Side-chain replacements in an antibody against an AsnC/Lrp protein

The target is an archaeal transcription regulator AsnC/Lrp ligand binding domain-containing protein.

Target sequence: MVRGHILITTAPGEMRDIRERIESLSNIKSVEMVTGPYDLIAQAEAEDLSTLTSTVLDNIRHITGVLDTTTCVVIE

Starting antibody Fv, with the heavy and light chains each numbered sequentially: VH: QVQLVQSGAEVKKPGASVKVSCKASGYTFDKYAINWVRQAPRQGLEWMGMILPDDGYTRYAQKFKDRVTMTRDTSTSTVYMELSSLRSEDTAVYYCARAARYGYVDYIAYWGQGTLVTVSS VL: DIVMTQTPLSLSVTPGQPASISCRSSESLTLFDGNSLLYWYLHKPGQPPQLLIYLASNRASGVPDRFSGSGSGTDFTLKISRVEAEDVGVYYCMQSWDYPDTFGGGTKVEIK

Predicted structure:
Amino acid sequence: MVRGHILITTAPGEMRDIRERIESLSNIKSVEMVTGPYDLIAQAEAEDLSTLTSTVLDNIRHITGVLDTTTCVVIE
Amino acid sequence: QVQLVQSGAEVKKPGASVKVSCKASGYTFDKYAINWVRQAPRQGLEWMGMILPDDGYTRYAQKFKDRVTMTRDTSTSTVYMELSSLRSEDTAVYYCARAARYGYVDYIAYWGQGTLVTVSS
Amino acid sequence: DIVMTQTPLSLSVTPGQPASISCRSSESLTLFDGNSLLYWYLHKPGQPPQLLIYLASNRASGVPDRFSGSGSGTDFTLKISRVEAEDVGVYYCMQSWDYPDTFGGGTKVEIK
Repeated sequence: MVRGHILITTAPGEMRDIRERIESLSNIKSVEMVTGPYDLIAQAEAEDLSTLTSTVLDNIRHITGVLDTTTCVVIE
Repeated sequence: QVQLVQSGAEVKKPGASVKVSCKASGYTFDKYAINWVRQAPRQGLEWMGMILPDDGYTRYAQKFKDRVTMTRDTSTSTVYMELSSLRSEDTAVYYCARAARYGYVDYIAYWGQGTLVTVSS
Repeated sequence: DIVMTQTPLSLSVTPGQPASISCRSSESLTLFDGNSLLYWYLHKPGQPPQLLIYLASNRASGVPDRFSGSGSGTDFTLKISRVEAEDVGVYYCMQSWDYPDTFGGGTKVEIK
């Protein structure tokens, strides 16, 4: 199992819709709306790094209104 | 039926601005992005940018970033594209086009009829 | 920007004969799930462009089954199994991998 925190910025009015779309992904455990430099933080778990990477690159990154993503893979 | 109806043809002088409208119907207006694509005479298709009608977020091709503004009016289900500082090479047919979705990815699917903008001295 | 290169620039086809159009991208367009963010449009005279193929190989609603798309990575092909008079126009590939969306230069298809 690989865990990650996905830090996401969104278009201003799109946070709730994007949160719901990300929450529907099977590898996503939770998505929280936050203050600060990011708009959403998603908690991800995947069988391997390849699956975690595809969740970000194939799914989240291509959602219209997602402006940027930063993935922090949990090492310990 | 998804339908995009654009404003009529325009003739402009160099240095002027043009504002083209695109009225959407047949779907939930603020759910899908609207793209703008142009085609100059004897040229290919060129993407100019897009707008998310829900919050007005825009993304422009770098080539047009300093001269293009895209806006929307949700009460009339209409998007607008304004191009300023017109040059003769801006003579083109301008299309609005609605996205469709694959999973979380949008792609251009439904096109308006096009608006001819002619820039001549 | 992702460069899309189409070949040939034009085709003159006898009705009923096949046609094949190639599109090459400067970067891979293929997702981890195997789908490619590659689309084909037909721009007929006097009409707006229309979507033919989405995700490299899926026909849009109402598109005849004589149109087929294939390919992955950087190389893609649109085939018309039997060209008809109504197929005349300019065909464009387009990618949605990265902004800005970019189109190929177009392939003009004519009837001989």

All structures and binding effects described here come from calculation, not experiment.

The first candidate is heavy R101Q + light S96H. Heavy R101 lies near the similarly charged target R21, and light S96 grazes target H62. The pair is predicted to diminish binding, so the starting design remains the incumbent, the best so far. No reliable binding pose emerges, leaving the cause unclear.

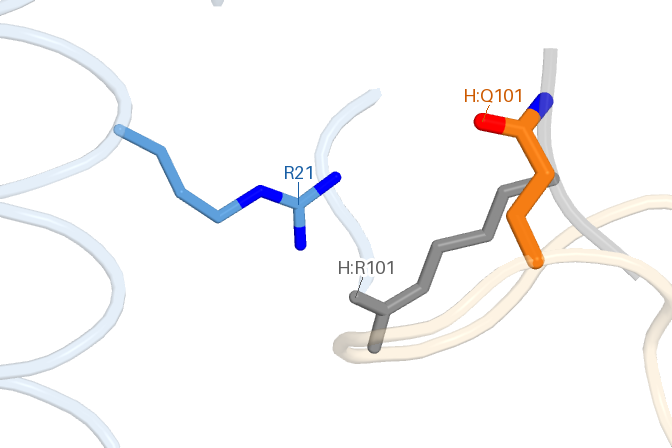
Heavy R101Q beside target R21, with the old side chain gray, the new one orange and target residues blue. Each close-up shows one of several predicted models, with close polar atoms joined by dashes; the discussion ignores those that don't recur across predictions.

Next comes heavy L52V + heavy R101K. L52, in CDR-H2, rests against target E14 and T64, while R101, in CDR-H3, neighbors target R21. Predicted affinity falls. Both replacements keep their chemical class, yet the complex cannot be modelled with confidence. Reduced side-chain reach is one possible cause.

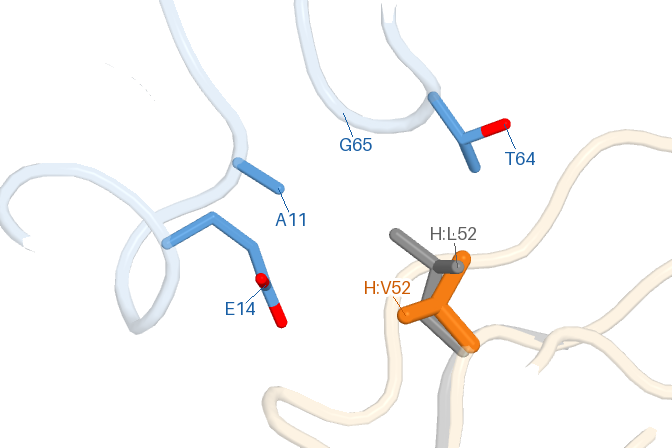
Heavy L52V with target A11, E14, T64 and G65.

In heavy Y104N + light S96Y, the outgoing tyrosine lies against target R21, L25, N59 and I63 and hydrogen-bonds to target S24 and the R21 backbone. The outgoing serine brushes target H62. The calculation disfavors this candidate and gives no dependable pose. Asparagine probably cannot cover the partly nonpolar patch beneath the ring, although the bulkier light-chain residue may also matter.

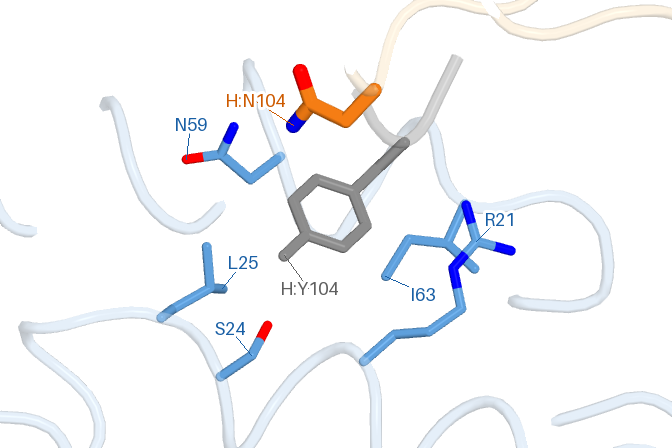
Heavy Y104N with target R21, S24, L25, N59 and I63.

Heavy D106S removes a CDR-H3 carboxylate that hydrogen-bonds to target T64. This replacement is predicted to impair binding. The new contacts are uncertain, but the shorter, neutral serine is plausibly a poorer partner for the threonine hydroxyl.

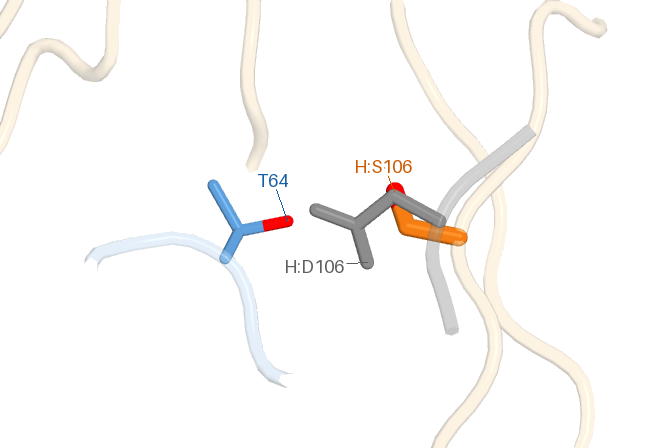
Heavy D106S beside target T64.

Light F32S alters CDR-L1, where phenylalanine leans on target S54, L57 and D58 and makes a backbone hydrogen bond to D58. Predicted affinity rises, and this candidate becomes the incumbent. The serine only skims target S54, T55, D58 and N59, while heavy D55 gains contact with target P12. A small polar residue may suit this largely polar helix face better than a bulky ring, allowing the antibody to settle differently.

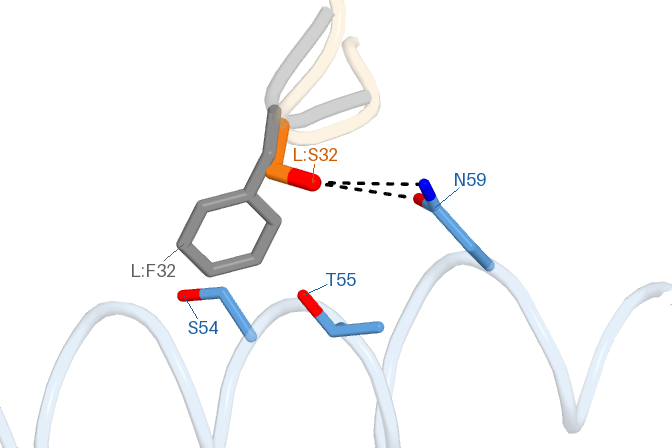
Light F32S with target S54, T55 and N59.

Light W97Y changes a CDR-L3 residue that touches target H62 and hydrogen-bonds to it through the light-chain backbone. It is strongly disfavored by the calculation. With no trustworthy pose, the contacts cannot explain the loss, though the larger ring may help seat this particular incumbent.

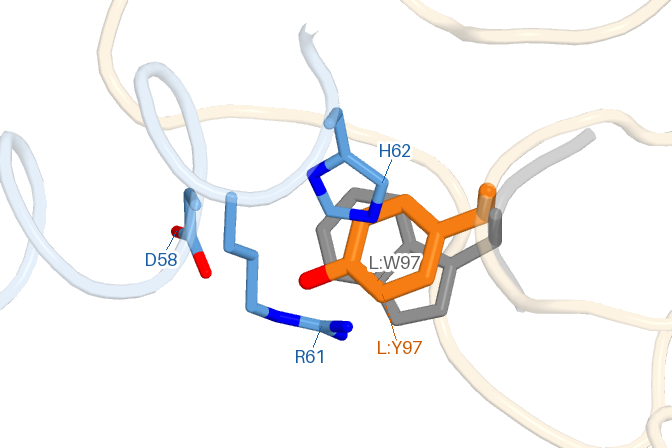
Light W97Y with target D58, R61 and H62.

The next candidate is heavy D55A + heavy R101Y. D55 touches target P12 and lies near the acidic target E14. In the current incumbent, R101 forms a salt bridge with target D17 while resting against target R21. The pair is predicted to diminish binding. Alanine keeps the P12 contact and tyrosine hydrogen-bonds to R21, but the D17 salt bridge disappears, as does one between heavy D106 and target R21. Losing these attractions may outweigh relieving the like-charge pairings.

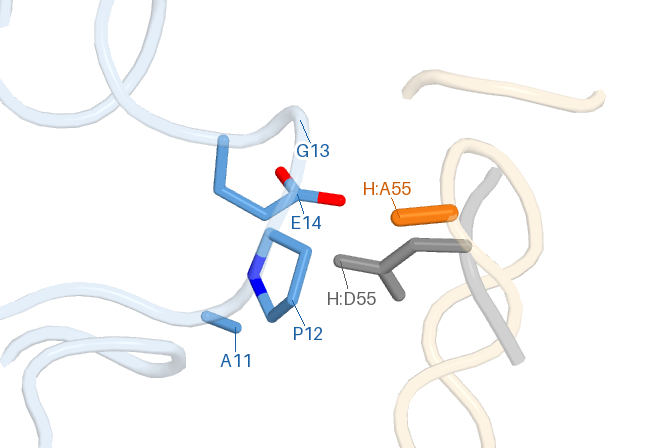
Heavy D55A with target A11, P12, G13 and E14.

Light S32A takes the hydroxyl from the serine that skims target S54, T55, D58 and N59. Predicted affinity falls sharply, and no convincing pose results. Since alanine is also small, size alone seems insufficient here, and the hydroxyl probably contributes.

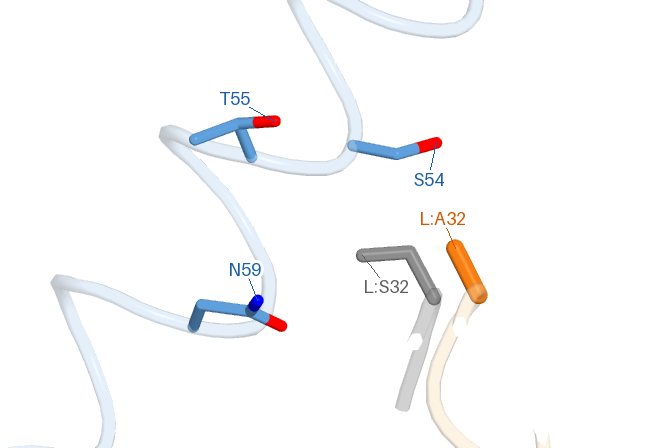
Light S32A with target S54, T55 and N59.

Light S32H puts an imidazole in place of the same serine beside the target helix. This is predicted to impair binding severely. The geometry is unresolved, but polarity apparently does not compensate for bulk. Set against phenylalanine, alanine and histidine, serine seems to benefit from being both small and polar.

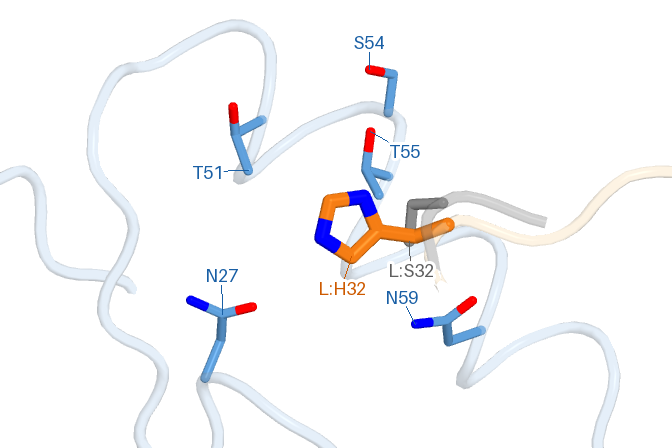
Light S32H with target N27, T51, S54, T55 and N59.

Heavy D54G + heavy D55S replaces two CDR-H2 aspartates near target E14, the second of which also touches target P12. The combination is predicted to boost binding and is carried forward with light F32S. Heavy G54 makes only glancing contact with E14, whereas heavy S55 lies against it and hydrogen-bonds to both E14 and the P12 backbone. Exchanging charge repulsion for hydrogen bonding is the likely benefit, though the share of each replacement is unknown.

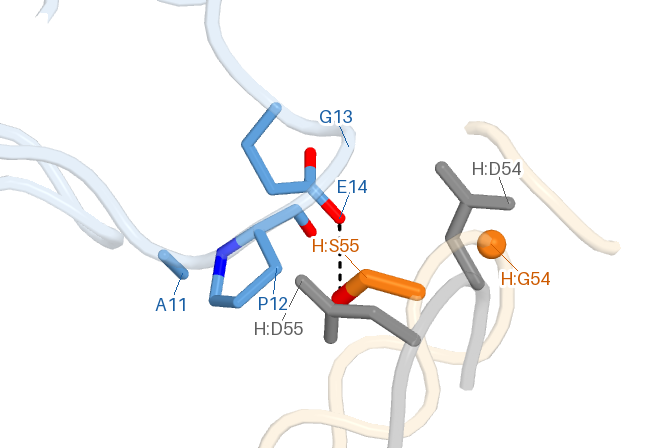
Heavy D54G + heavy D55S with target A11, P12, G13 and E14.

Heavy S55G + light W97Y changes the serine bonded to target P12 and E14 and the tryptophan against target H62. The calculation favors this candidate, making it the incumbent. The backbones of heavy G54 and G55 now both hydrogen-bond to E14. Light Y97 keeps the backbone bond to H62 without the packing, while heavy Y104 gains contact with H62 and the heavy G103 backbone bonds to target R21. Glycine's flexibility may let CDR-H2 turn its amides toward the glutamate. Light W97Y alone is strongly disfavored in an earlier incumbent, so either its effect depends on context or heavy S55G outweighs its cost.

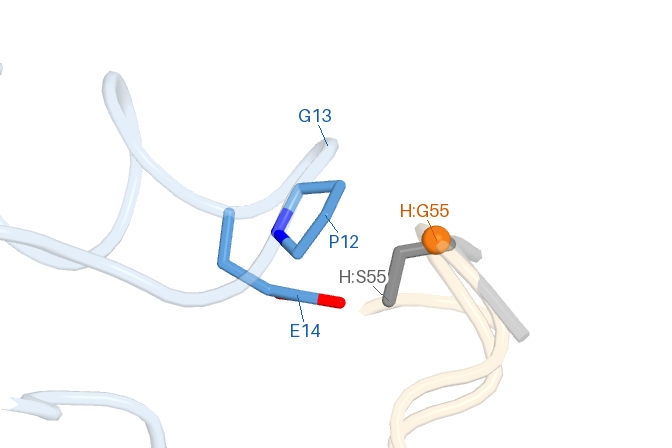
Heavy S55G with target P12, G13 and E14.

In heavy Y57L + light L37Q, the original tyrosine covers target A11 and L67, and the original leucine meets target H62. Predicted affinity falls steeply. Heavy L57 still reaches both partners, but light Q37 has no stable target contact. Heavy L52 and G55 lose their interactions with target E14, and heavy G103 loses its bond to target R21. New contacts, including heavy P53 against E14 and a backbone bond from heavy G55 to target P12, apparently fail to compensate. Either lost packing at H62 or a shifted CDR-H2 could be responsible.

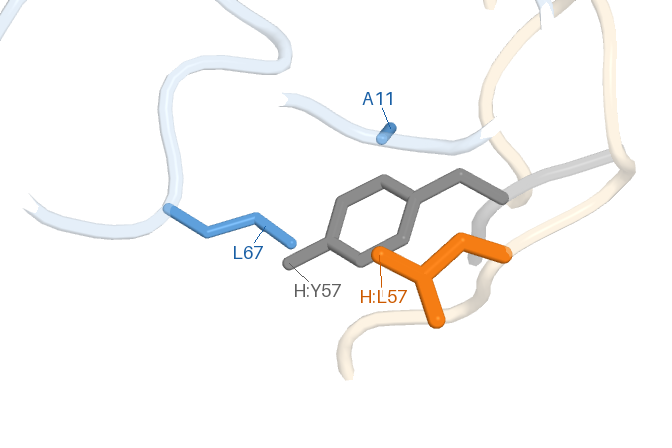
Heavy Y57L with target A11 and L67.

Heavy L52E + heavy D106E replaces the leucine against target E14 and T64 and lengthens the aspartate that bonds to target R21 and T64. The pair is predicted to diminish binding greatly. Heavy E106 retains the salt bridge and hydrogen bond, while heavy E52 brings negative charge beside E14. The backbone bonds from heavy G54 and G103 vanish, along with the contact between heavy Y104 and target H62. Repulsion is a plausible cause, but the longer acid at heavy 106 may also displace CDR-H3.

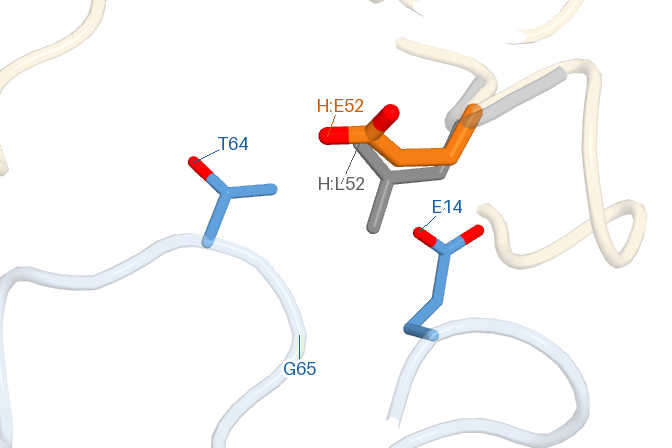
Heavy L52E with target E14, T64 and G65.

Heavy G103D + heavy Y104F alters adjacent CDR-H3 residues whose backbones bond to target R21. The tyrosine also covers target L25, N59, H62 and I63 and hydrogen-bonds to N59. This candidate is heavily disfavored by the calculation. The aspartate finds no lasting partner, and phenylalanine keeps most of the packing but loses the N59 bond and the H62 contact. Bonds from heavy G54 to target E14 and from light S32 to target T55 are also lost. The fit may depend on the glycine's flexibility, the tyrosine's hydroxyl or both.

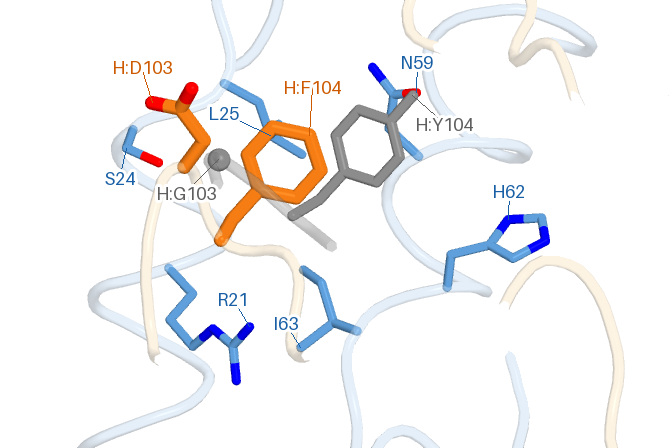
Heavy G103D + heavy Y104F with target R21, S24, L25, N59, H62 and I63.

Heavy G55S + heavy R101Y changes a glycine bonded to target E14 and the arginine that pairs with target D17 and touches target R21. A large fall in predicted affinity follows. Serine hydrogen-bonds to E14 and tyrosine to R21, but the D17 salt bridge is gone, as are the backbone bonds from heavy G54 to E14 and from heavy G103 and Y104 to R21. The new side-chain bonds appear to be a poor exchange for that network.

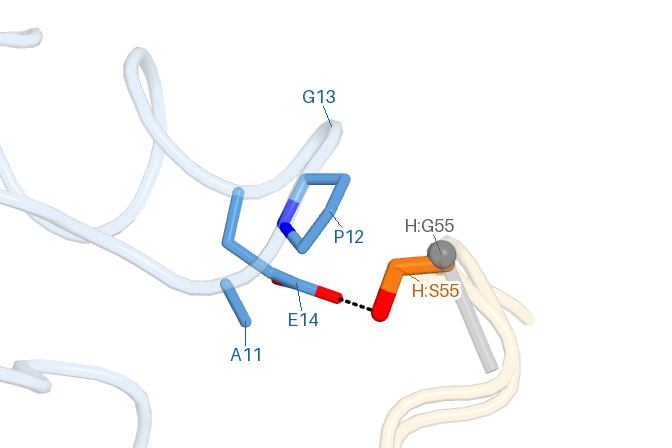
Heavy G55S with target A11, P12, G13 and E14.

Heavy L52N + heavy D106E puts a neutral amide where leucine meets target E14 and T64, and again extends the acid bonded to target R21 and T64. It is predicted to impair binding markedly. Asparagine touches E14 but not T64, while heavy E106 keeps both partners. Although heavy Y57 gains contact with target T64 and G65, the backbone bonds of heavy G54 and G103 are again lost, as is the heavy Y104 contact with target H62. Charge at heavy 52 cannot explain both this candidate and the one with L52E, which points to the missing leucine or the shared D106E.

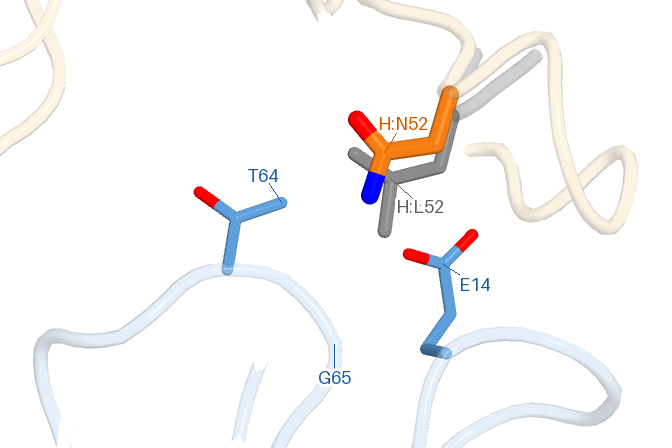
Heavy L52N with target E14, T64 and G65.

Heavy G55A + heavy R101Y adds a methyl group to a glycine bonded to target E14 and removes the arginine beside target D17 and R21. Predicted affinity falls. Alanine touches target P12 instead of bonding to E14, and tyrosine bonds to R21 without replacing the D17 salt bridge. Heavy G54, G103 and Y104 lose their backbone bonds to the target. The recurring loss of the salt bridge suggests a cost for R101Y, although that replacement is never tested alone.

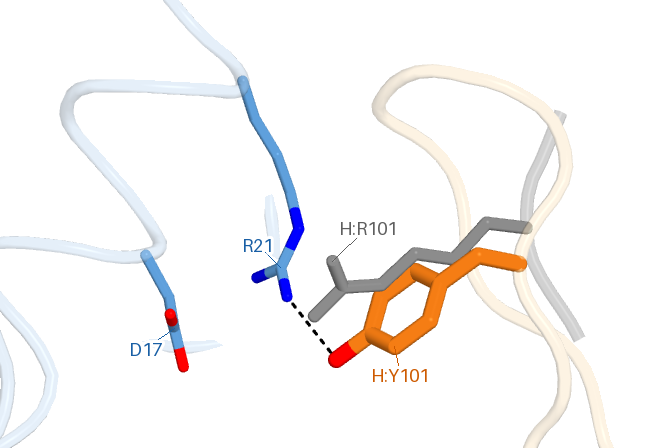
Heavy R101Y with target D17 and R21.

The best design overall is the incumbent established by heavy S55G + light W97Y. Relative to the start it carries heavy D54G + heavy D55G + light F32S + light W97Y. Its predicted binding is far better than that of the starting antibody, and its interface is modelled with confidence.

Final sequence: VH: QVQLVQSGAEVKKPGASVKVSCKASGYTFDKYAINWVRQAPRQGLEWMGMILPGGGYTRYAQKFKDRVTMTRDTSTSTVYMELSSLRSEDTAVYYCARAARYGYVDYIAYWGQGTLVTVSS VL: DIVMTQTPLSLSVTPGQPASISCRSSESLTLSDGNSLLYWYLHKPGQPPQLLIYLASNRASGVPDRFSGSGSGTDFTLKISRVEAEDVGVYYCMQSYDYPDTFGGGTKVEIK

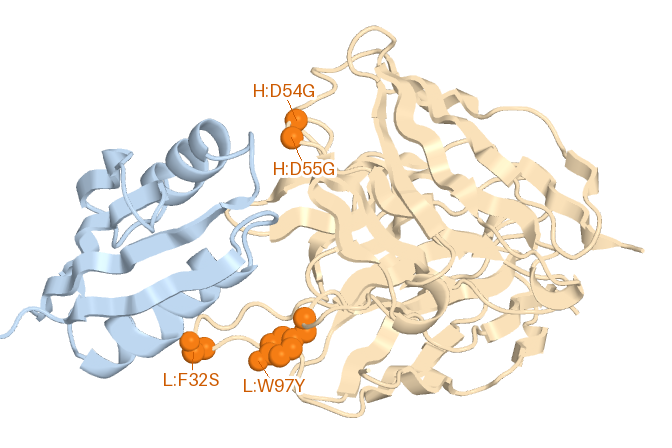
The whole final complex, with the target pale blue, the antibody pale orange and side chains that differ from the start as orange spheres.

Against the target loop around E14, the predictions favor small, uncharged residues at heavy 54 and 55, with glycines offering backbone hydrogen bonds in the best design. They favor keeping the larger flanking residues, heavy L52 against target E14 and T64 and heavy Y57 against target A11 and L67. In CDR-H3, the preferred set is arginine at 101 for target D17, glycine at 103 for a backbone bond to target R21, tyrosine at 104 over target L25, N59, H62 and I63, and aspartate at 106 for target R21 and T64. Most of these preferences rest on paired replacements, so they are best read together.

On the light chain, the predictions favor a small hydroxyl-bearing residue at 32, where serine bonds to target T55 in the final model. Light L31 and L37 supply nonpolar contact with target H62, and light 97 supplies a backbone bond, with tyrosine favored there only alongside the heavy-chain glycines. The calculations argue against acids near target E14, a ring or an alanine at light 32, and replacements that gain a local hydrogen bond while giving up the salt bridges or backbone bonds to target E14, D17 and R21.